A surface that mixes clustered charges with exposed nonpolar side chains poses a double problem: a binder must cover the greasy patches without stranding a charge away from water. The site considered here, on a magnesium transporter from Oscillospiraceae, offered such a mixture across its helices and loops. Every structure and outcome below was computed, and no binding was measured.

The target sequence was: MVNEQKILEIIEKRRKAHPQDPQKEKLFWFPLRDALGDNEQDALFYLNNIDDDKAVFFSEIYEDVIERFPSNEMENIFKDIIDRAREYMITNDVFE

The starting design, an 82-residue minibinder, was: SNEVDWKELLKAIKKAGPAAAAIYLETDRRINRIINSDDSEEEKEKRKEKLKKLVRKLFKENPPDDKEGGKKVLDLLLKYVD

Here is the predicted structure of the unmutated complex.
Amino acid sequence: MVNEQKILEIIEKRRKAHPQDPQKEKLFWFPLRDALGDNEQDALFYLNNIDDDKAVFFSEIYEDVIERFPSNEMENIFKDIIDRAREYMITNDVFE
Amino acid sequence: SNEVDWKELLKAIKKAGPAAAAIYLETDRRINRIINSDDSEEEKEKRKEKLKKLVRKLFKENPPDDKEGGKKVLDLLLKYVD
Repeated sequence: MVNEQKILEIIEKRRKAHPQDPQKEKLFWFPLRDALGDNEQDALFYLNNIDDDKAVFFSEIYEDVIERFPSNEMENIFKDIIDRAREYMITNDVFE
Repeated sequence: SNEVDWKELLKAIKKAGPAAAAIYLETDRRINRIINSDDSEEEKEKRKEKLKKLVRKLFKENPPDDKEGGKKVLDLLLKYVD
């Protein structure tokens, strides 16, 4: 099952962290990947319904999620997530 | 990882546009995997050199519309990888 509350907690901490935090993989990226759970269809459903501001944070874990769920469907969702992330980053402040 | 002025980098990315943002996001994912790996220092340096070549290739293949901003992002990203 996707742990939505944990996802929100991790993202909030990531927003407040230094964007180049040398521990961001351990503190944010792996926990965020793990919060998607172990069921690909649940993860796909969640990721297909995220807001643009969350797209930036999930773009950071693209390789980690694809390694866990290697499917064409997951690749297609992440193409969209990465496109949304790069556009959001131009017009918004992502990190505090 | 080497320290880069994040505000300067973000400003340059916003000036350069979404192509530069995409390259930054990919560069950041890759450098963090190198730094946090169990590889020897020598192997990490080889991987960093390969990443720098990839960053230059990505900018050549996806040139930002704003040349000044693009060059700034490129310079800052190469420093970040170093």

In the starting model, the binder's second helix ran from target Met89 and Ile90 to the acidic Glu25, Glu63 and Asp64, while its first helix met the loops bearing target Pro19 and Asp93. Each trial made replacements in the binder and was compared with the reference, the best design up to that point.

The first trial combined L10Q/N32Q. Leu10, in the first helix, had only grazed target Met89, and Asn32, in the second, had rested against target Lys24 and Trp29. Predicted binding improved greatly, and this variant became the reference. Gln10 hydrogen-bonded to target Asp93 and Gln32 kept the asparagine's partners, although binder Ile13 left target Met89. The new hydrogen bond was a plausible cause, but neither replacement was tested alone.

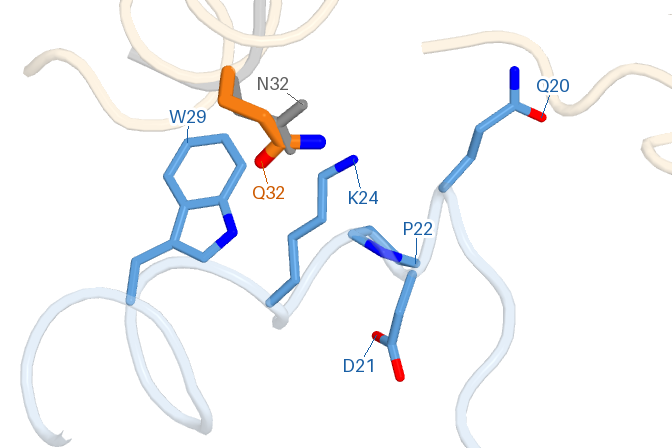
N32Q is shown near target Lys24 and Trp29, with the old side chain gray, the new one orange and target residues blue. Dashes in these pictures mark polar contacts in a single prediction; the description keeps to bonds found in a majority of the models.

In L9E/L25I, the first-helix Leu9 had brushed target Gln20 and the second-helix Leu25 had lain against target Met89. With the pair introduced, computed affinity fell sharply. The binder could not be placed reliably, so no contacts could be read. A charge at a formerly nonpolar position or a β-branched residue within a helix might have been responsible.

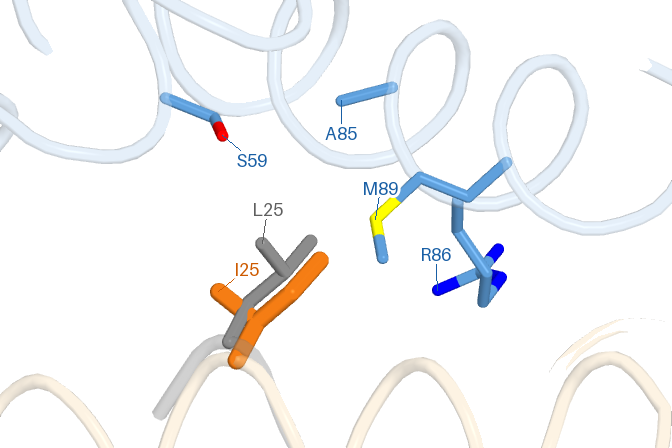
L25I is shown with target Ala85, Arg86 and Met89.

N36L replaced a second-helix asparagine that had hydrogen-bonded to target Glu25. It pushed predicted binding steeply downward. Leucine still touched the glutamate but could donate no hydrogen bond, and binder Arg29 lost its bond to the backbone of target Ser59. New contacts from binder Gln10 and Lys14 did not compensate. Covering a carboxylate with hydrocarbon was probably costly.

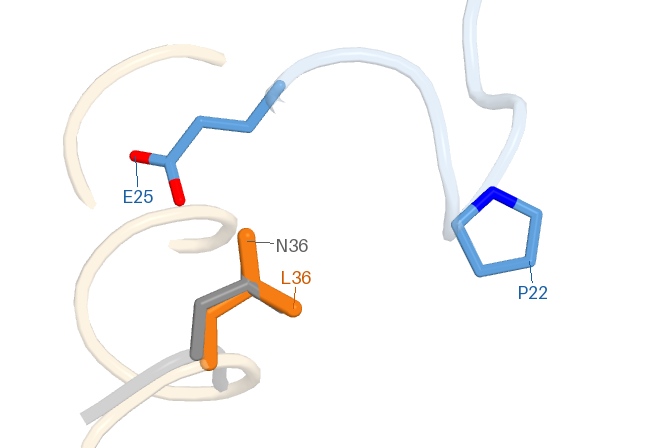
N36L is shown beside target Pro22 and Glu25.

E3M altered the binder's N-terminal loop, where Glu3 had hydrogen-bonded to target His18. In silico it raised affinity, and it was carried forward. Methionine gave up the hydrogen bond but lay against both His18 and Gln20 of the target, suggesting that broader contact from a flexible, nonpolar chain was worth more than an exposed polar interaction.

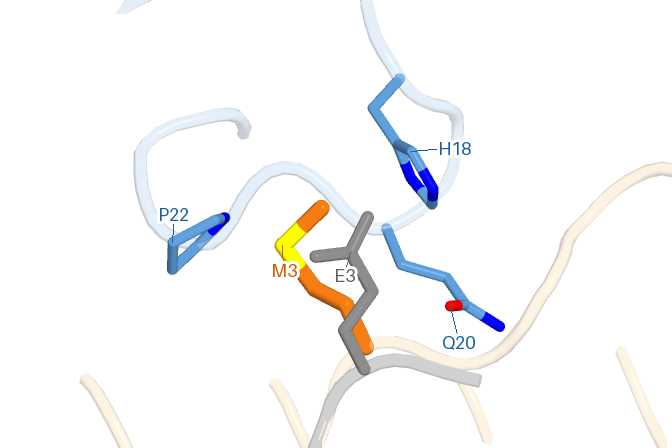
E3M is shown among target His18, Gln20 and Pro22.

V4Q/Y80L changed two neighbors of target Gln20: Val4, in the same loop, had bonded to it through the backbone, and Tyr80, in the fourth helix, had leaned on it. The variant was predicted to bind less strongly than the reference. Leu80 kept its contact, but Gln4 had no lasting partner and binder Met3 slipped off Gln20. Despite new hydrogen bonds elsewhere, the loop seemed less well seated.

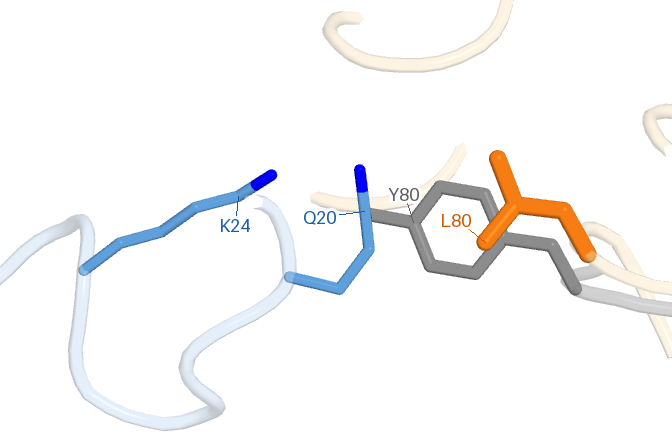
Y80L is shown with target Gln20 and Lys24.

A21P/R33M involved both ends of the second helix. Ala21 had sat against target Arg86 and Met89, and Arg33 had formed salt bridges with target Glu63 and Asp64. Modelled binding deteriorated severely. Pro21 added target Ile90, but binder Pro18 lost its hold on that target helix and Met33 merely skimmed Glu63. Distortion by proline and loss of the positive charge could both have contributed.

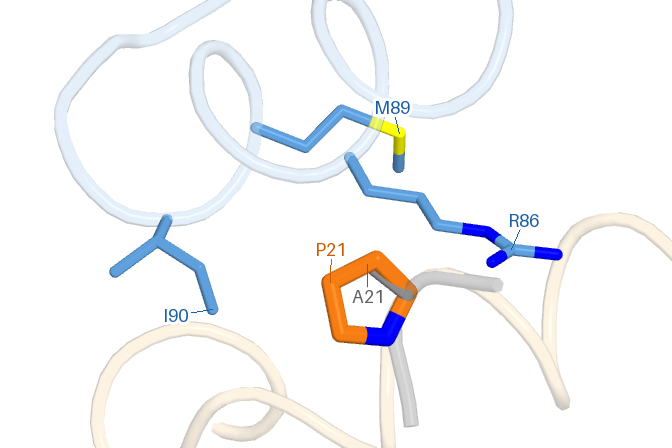
A21P is shown against target Arg86, Met89 and Ile90.

Y24F/Q32W concerned the middle of that helix, where Tyr24 had touched target Met89 and Gln32 had met target Lys24 and Trp29. With these replacements, expected affinity fell a long way, and no dependable complex emerged. The bulky indole may not have fitted, though the missing tyrosine hydroxyl could not be ruled out.

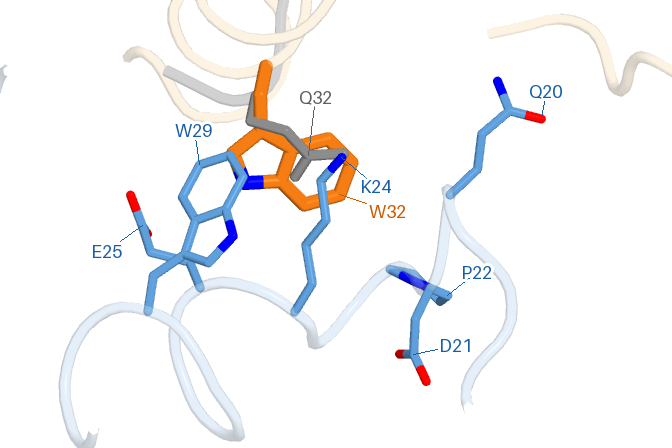
Q32W is shown near target Lys24, Glu25 and Trp29.

Q32D changed the same glutamine, beside target Lys24 and Trp29, on its own. It moved predicted binding downward. Aspartate kept both neighbors but brought a negative charge near target Glu25, which lost its hydrogen bond from binder Asn36. Repulsion probably outweighed a new bond between binder Tyr80 and target Lys24.

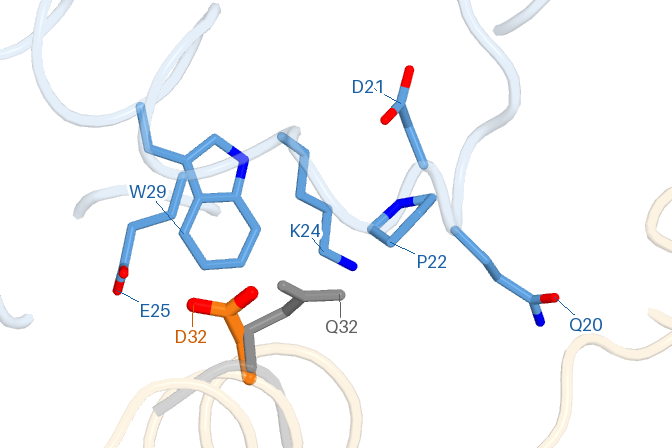
Q32D is shown with target Lys24, Glu25 and Trp29.

W6R replaced the first-helix tryptophan that had lain against target Pro19 and Phe95. In silico it lowered affinity markedly. Arginine still touched Pro19, reached target Glu96 and bonded to the backbone of target Lys16 and Ala17, but it abandoned Phe95, and binder Gln10 lost its bond to target Asp93. Polar contacts were apparently a poor substitute for a broad aromatic face.

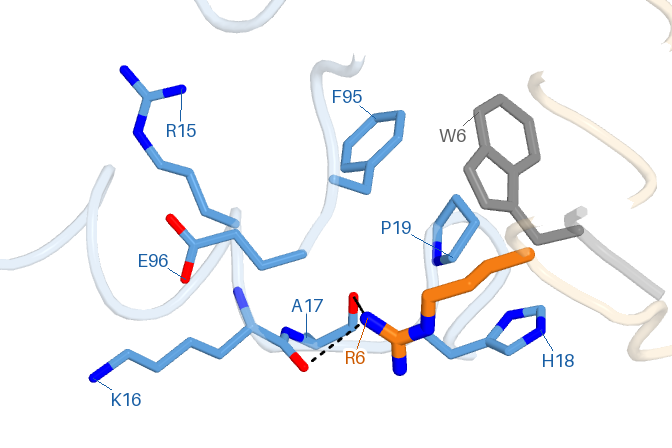
W6R is shown among target Lys16, Ala17, Pro19, Phe95 and Glu96.

A22G removed a methyl group, early in the second helix, that had pressed on target Arg86. The variant was predicted to bind more strongly and became the reference. Glycine scarcely reached the arginine, and no new contact explained the gain. Since glycine usually destabilizes helices, relief of crowding was only a tentative explanation.

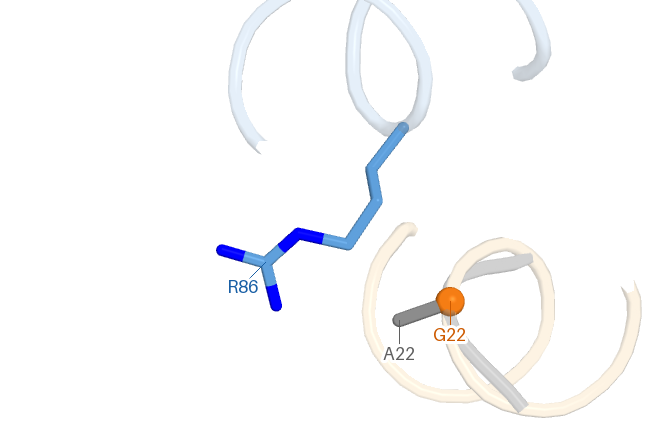
A22G is shown beside target Arg86.

I35R changed a second-helix residue that had no persistent contact with the target. Computed binding remained comparable, and the replacement was not kept. Arginine found no partner either, and binder Gln10 fitted less closely against target Asp93. An added positive charge seemed to offer little without an acid in reach.

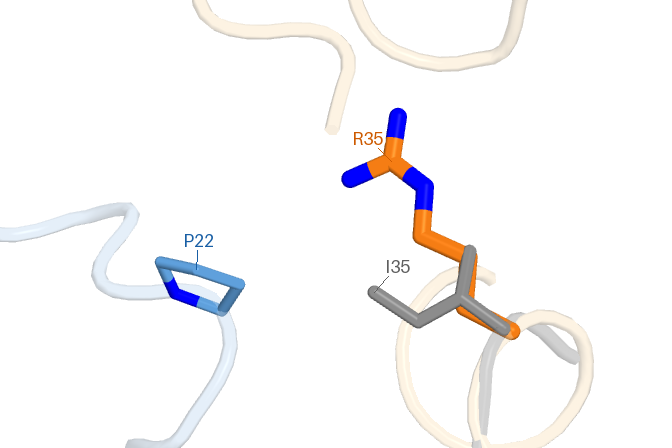
I35R is shown with target Pro22.

R33Y replaced an arginine that, in this reference, bridged to target Glu25, Glu63 and Asp64. With tyrosine introduced, predicted affinity fell. The ring touched target Glu25, Trp29 and Glu63, and its hydroxyl bonded to Asp64, but a neutral side chain presumably could not offset the cluster's charge.

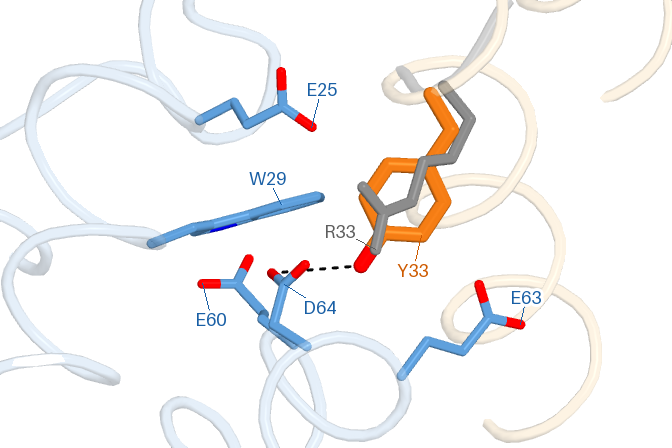
R33Y is shown among target Glu25, Trp29, Glu63 and Asp64.

W6I/P18W changed Trp6, against target Pro19 and Phe95, and Pro18, which began the second helix against target Arg86, Glu87 and Ile90. The pair drove modelled binding far downward. Ile6 kept the same partners with a smaller surface, while Trp18 exchanged Ile90 for target Asp83. Binder Ala21 left target Met89, and binder Arg29 lost its bond to target Ser59. The helix may have been displaced, although neither replacement could be blamed alone.

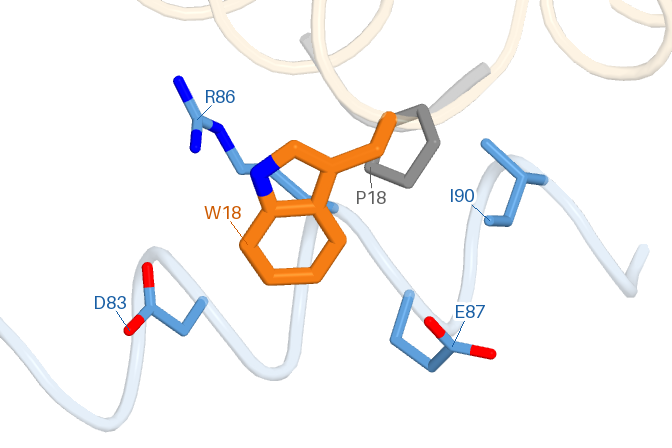
P18W is shown with target Asp83, Arg86, Glu87 and Ile90.

R33M/N36D altered Arg33, with its salt bridges to the acidic cluster, and Asn36, the hydrogen-bond donor to target Glu25. In silico the combination lowered affinity. Met33 made no stable contact, Asp36 set a like charge beside Glu25, and the bond from binder Arg29 to target Ser59 disappeared. Both replacements probably worsened the local charge balance.

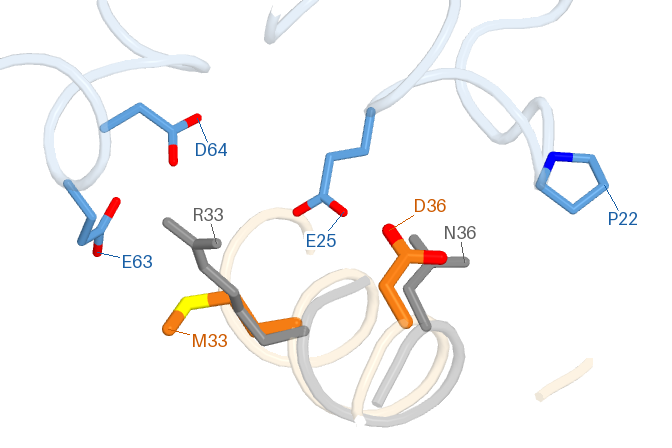
R33M/N36D is shown near target Glu25, Glu63 and Asp64.

V4L lengthened the loop residue whose backbone had bonded to target Gln20. This variant appeared, in the prediction, to bind less strongly than the reference. Leucine preserved that bond, added another to target His18 and lay against Gln20, so the contacts did not explain the decline. Valine's β-branching may have favored a useful loop conformation, which would also fit the earlier glutamine variant.

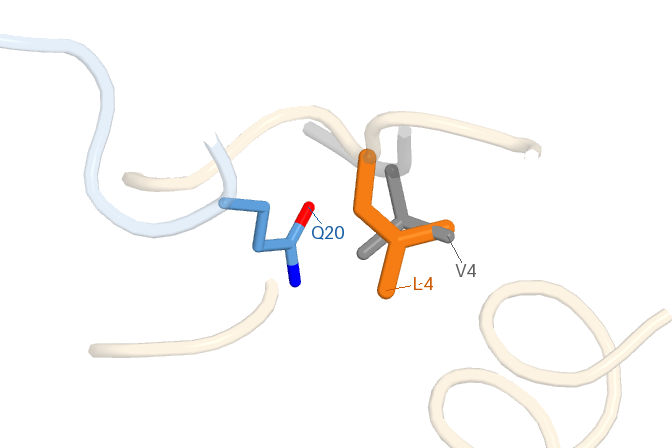
V4L is shown beside target Gln20.

R33K exchanged the arginine facing target Glu25, Glu63 and Asp64 for another cation. Predicted binding improved, and lysine was carried forward. It bridged to Glu25 and Asp64 but released Glu63, while binder Leu25 gained contact with target Ala85. Unlike methionine or tyrosine, lysine preserved the charge, and its slimmer tip may have let the helix settle better.

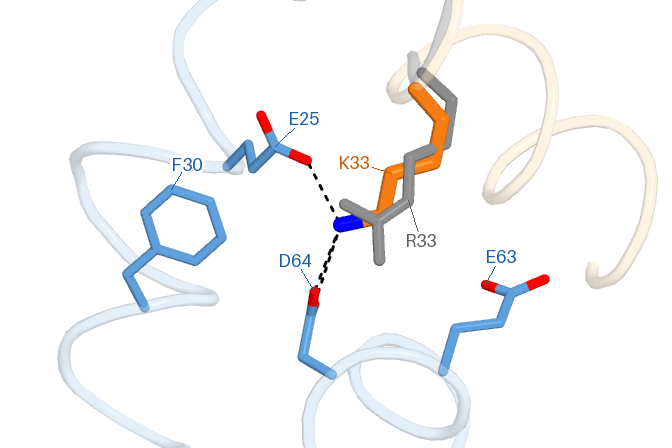
R33K is shown among target Glu25, Phe30, Glu63 and Asp64.

G17Y placed a ring in the loop before the second helix, where glycine had lightly touched target Ile90. With it, computed affinity fell steeply. Tyrosine came no more firmly against Ile90, while binder Ala21 lost target Met89 and binder Arg29 lost its bond to target Ser59. The turn may have depended on backbone angles that glycine adopts most easily.

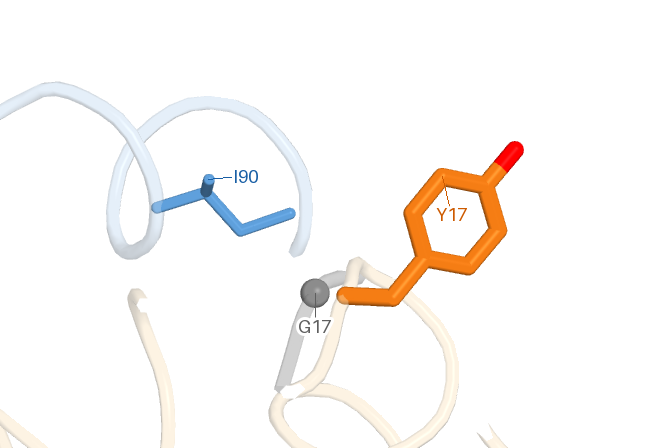
G17Y is shown near target Ile90.

P18L/D28G changed Pro18, against target Arg86, Glu87 and Ile90, and Asp28, which had formed a mid-helix salt bridge with target Lys24 despite lying near target Glu60. Together they pushed predicted binding sharply downward, leaving no trustworthy placement. Losing the proline, losing the salt bridge or loosening the helix with glycine could each have mattered.

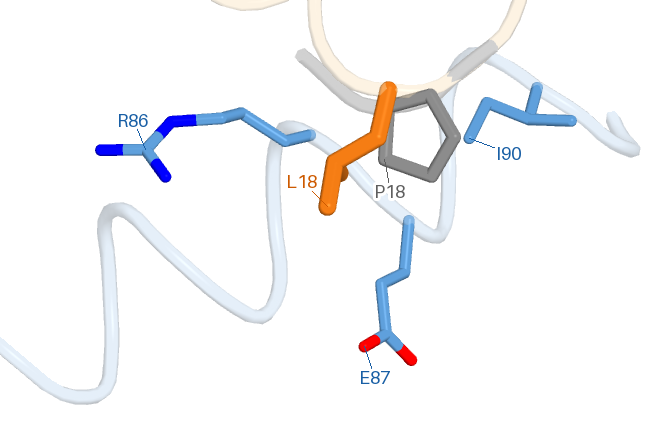
P18L is shown with target Arg86, Glu87 and Ile90.

The best design overall carried E3M/L10Q/A22G/N32Q/R33K. It was predicted to bind far better than the starting design, with a confidently modelled interface.

Its sequence was: SNMVDWKELQKAIKKAGPAAAGIYLETDRRIQKIINSDDSEEEKEKRKEKLKKLVRKLFKENPPDDKEGGKKVLDLLLKYVD

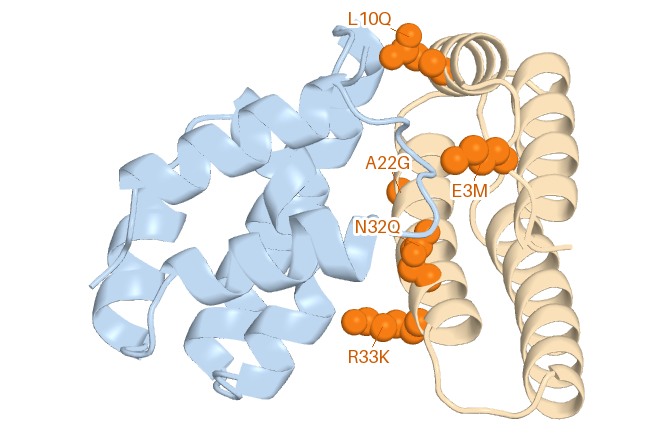
The whole final complex is shown with the target pale blue, the binder pale orange and side chains that differ from the start as orange spheres.

The predictions favored a binder whose second helix changed character along its length. Toward target Arg86, Met89 and Ile90, they favored a compact start of Gly17, Pro18, Ala21 and Gly22, followed by nonpolar contact from Tyr24 and Leu25, although only positions 17 and 22 were tested singly. Farther along, binder Asp28 paired with target Lys24 and binder Arg29 with target Glu63 and the Ser59 backbone. The acidic patch around target Glu25 and Asp64 was best met by a cation at binder position 33, lysine ahead of arginine, with neutral amides at 32 and 36.

Against the target's loops, the models favored methionine at binder position 3 and valine at 4 for His18 and Gln20, tryptophan at 6 for Pro19 and Phe95, and, less certainly, a hydrogen-bond donor at 10 for Asp93. They argued against acids or purely nonpolar side chains beside target Glu25, an uncharged residue at binder position 33, bulk at the start of the second helix, and trading the tryptophan's aromatic surface for polar contacts.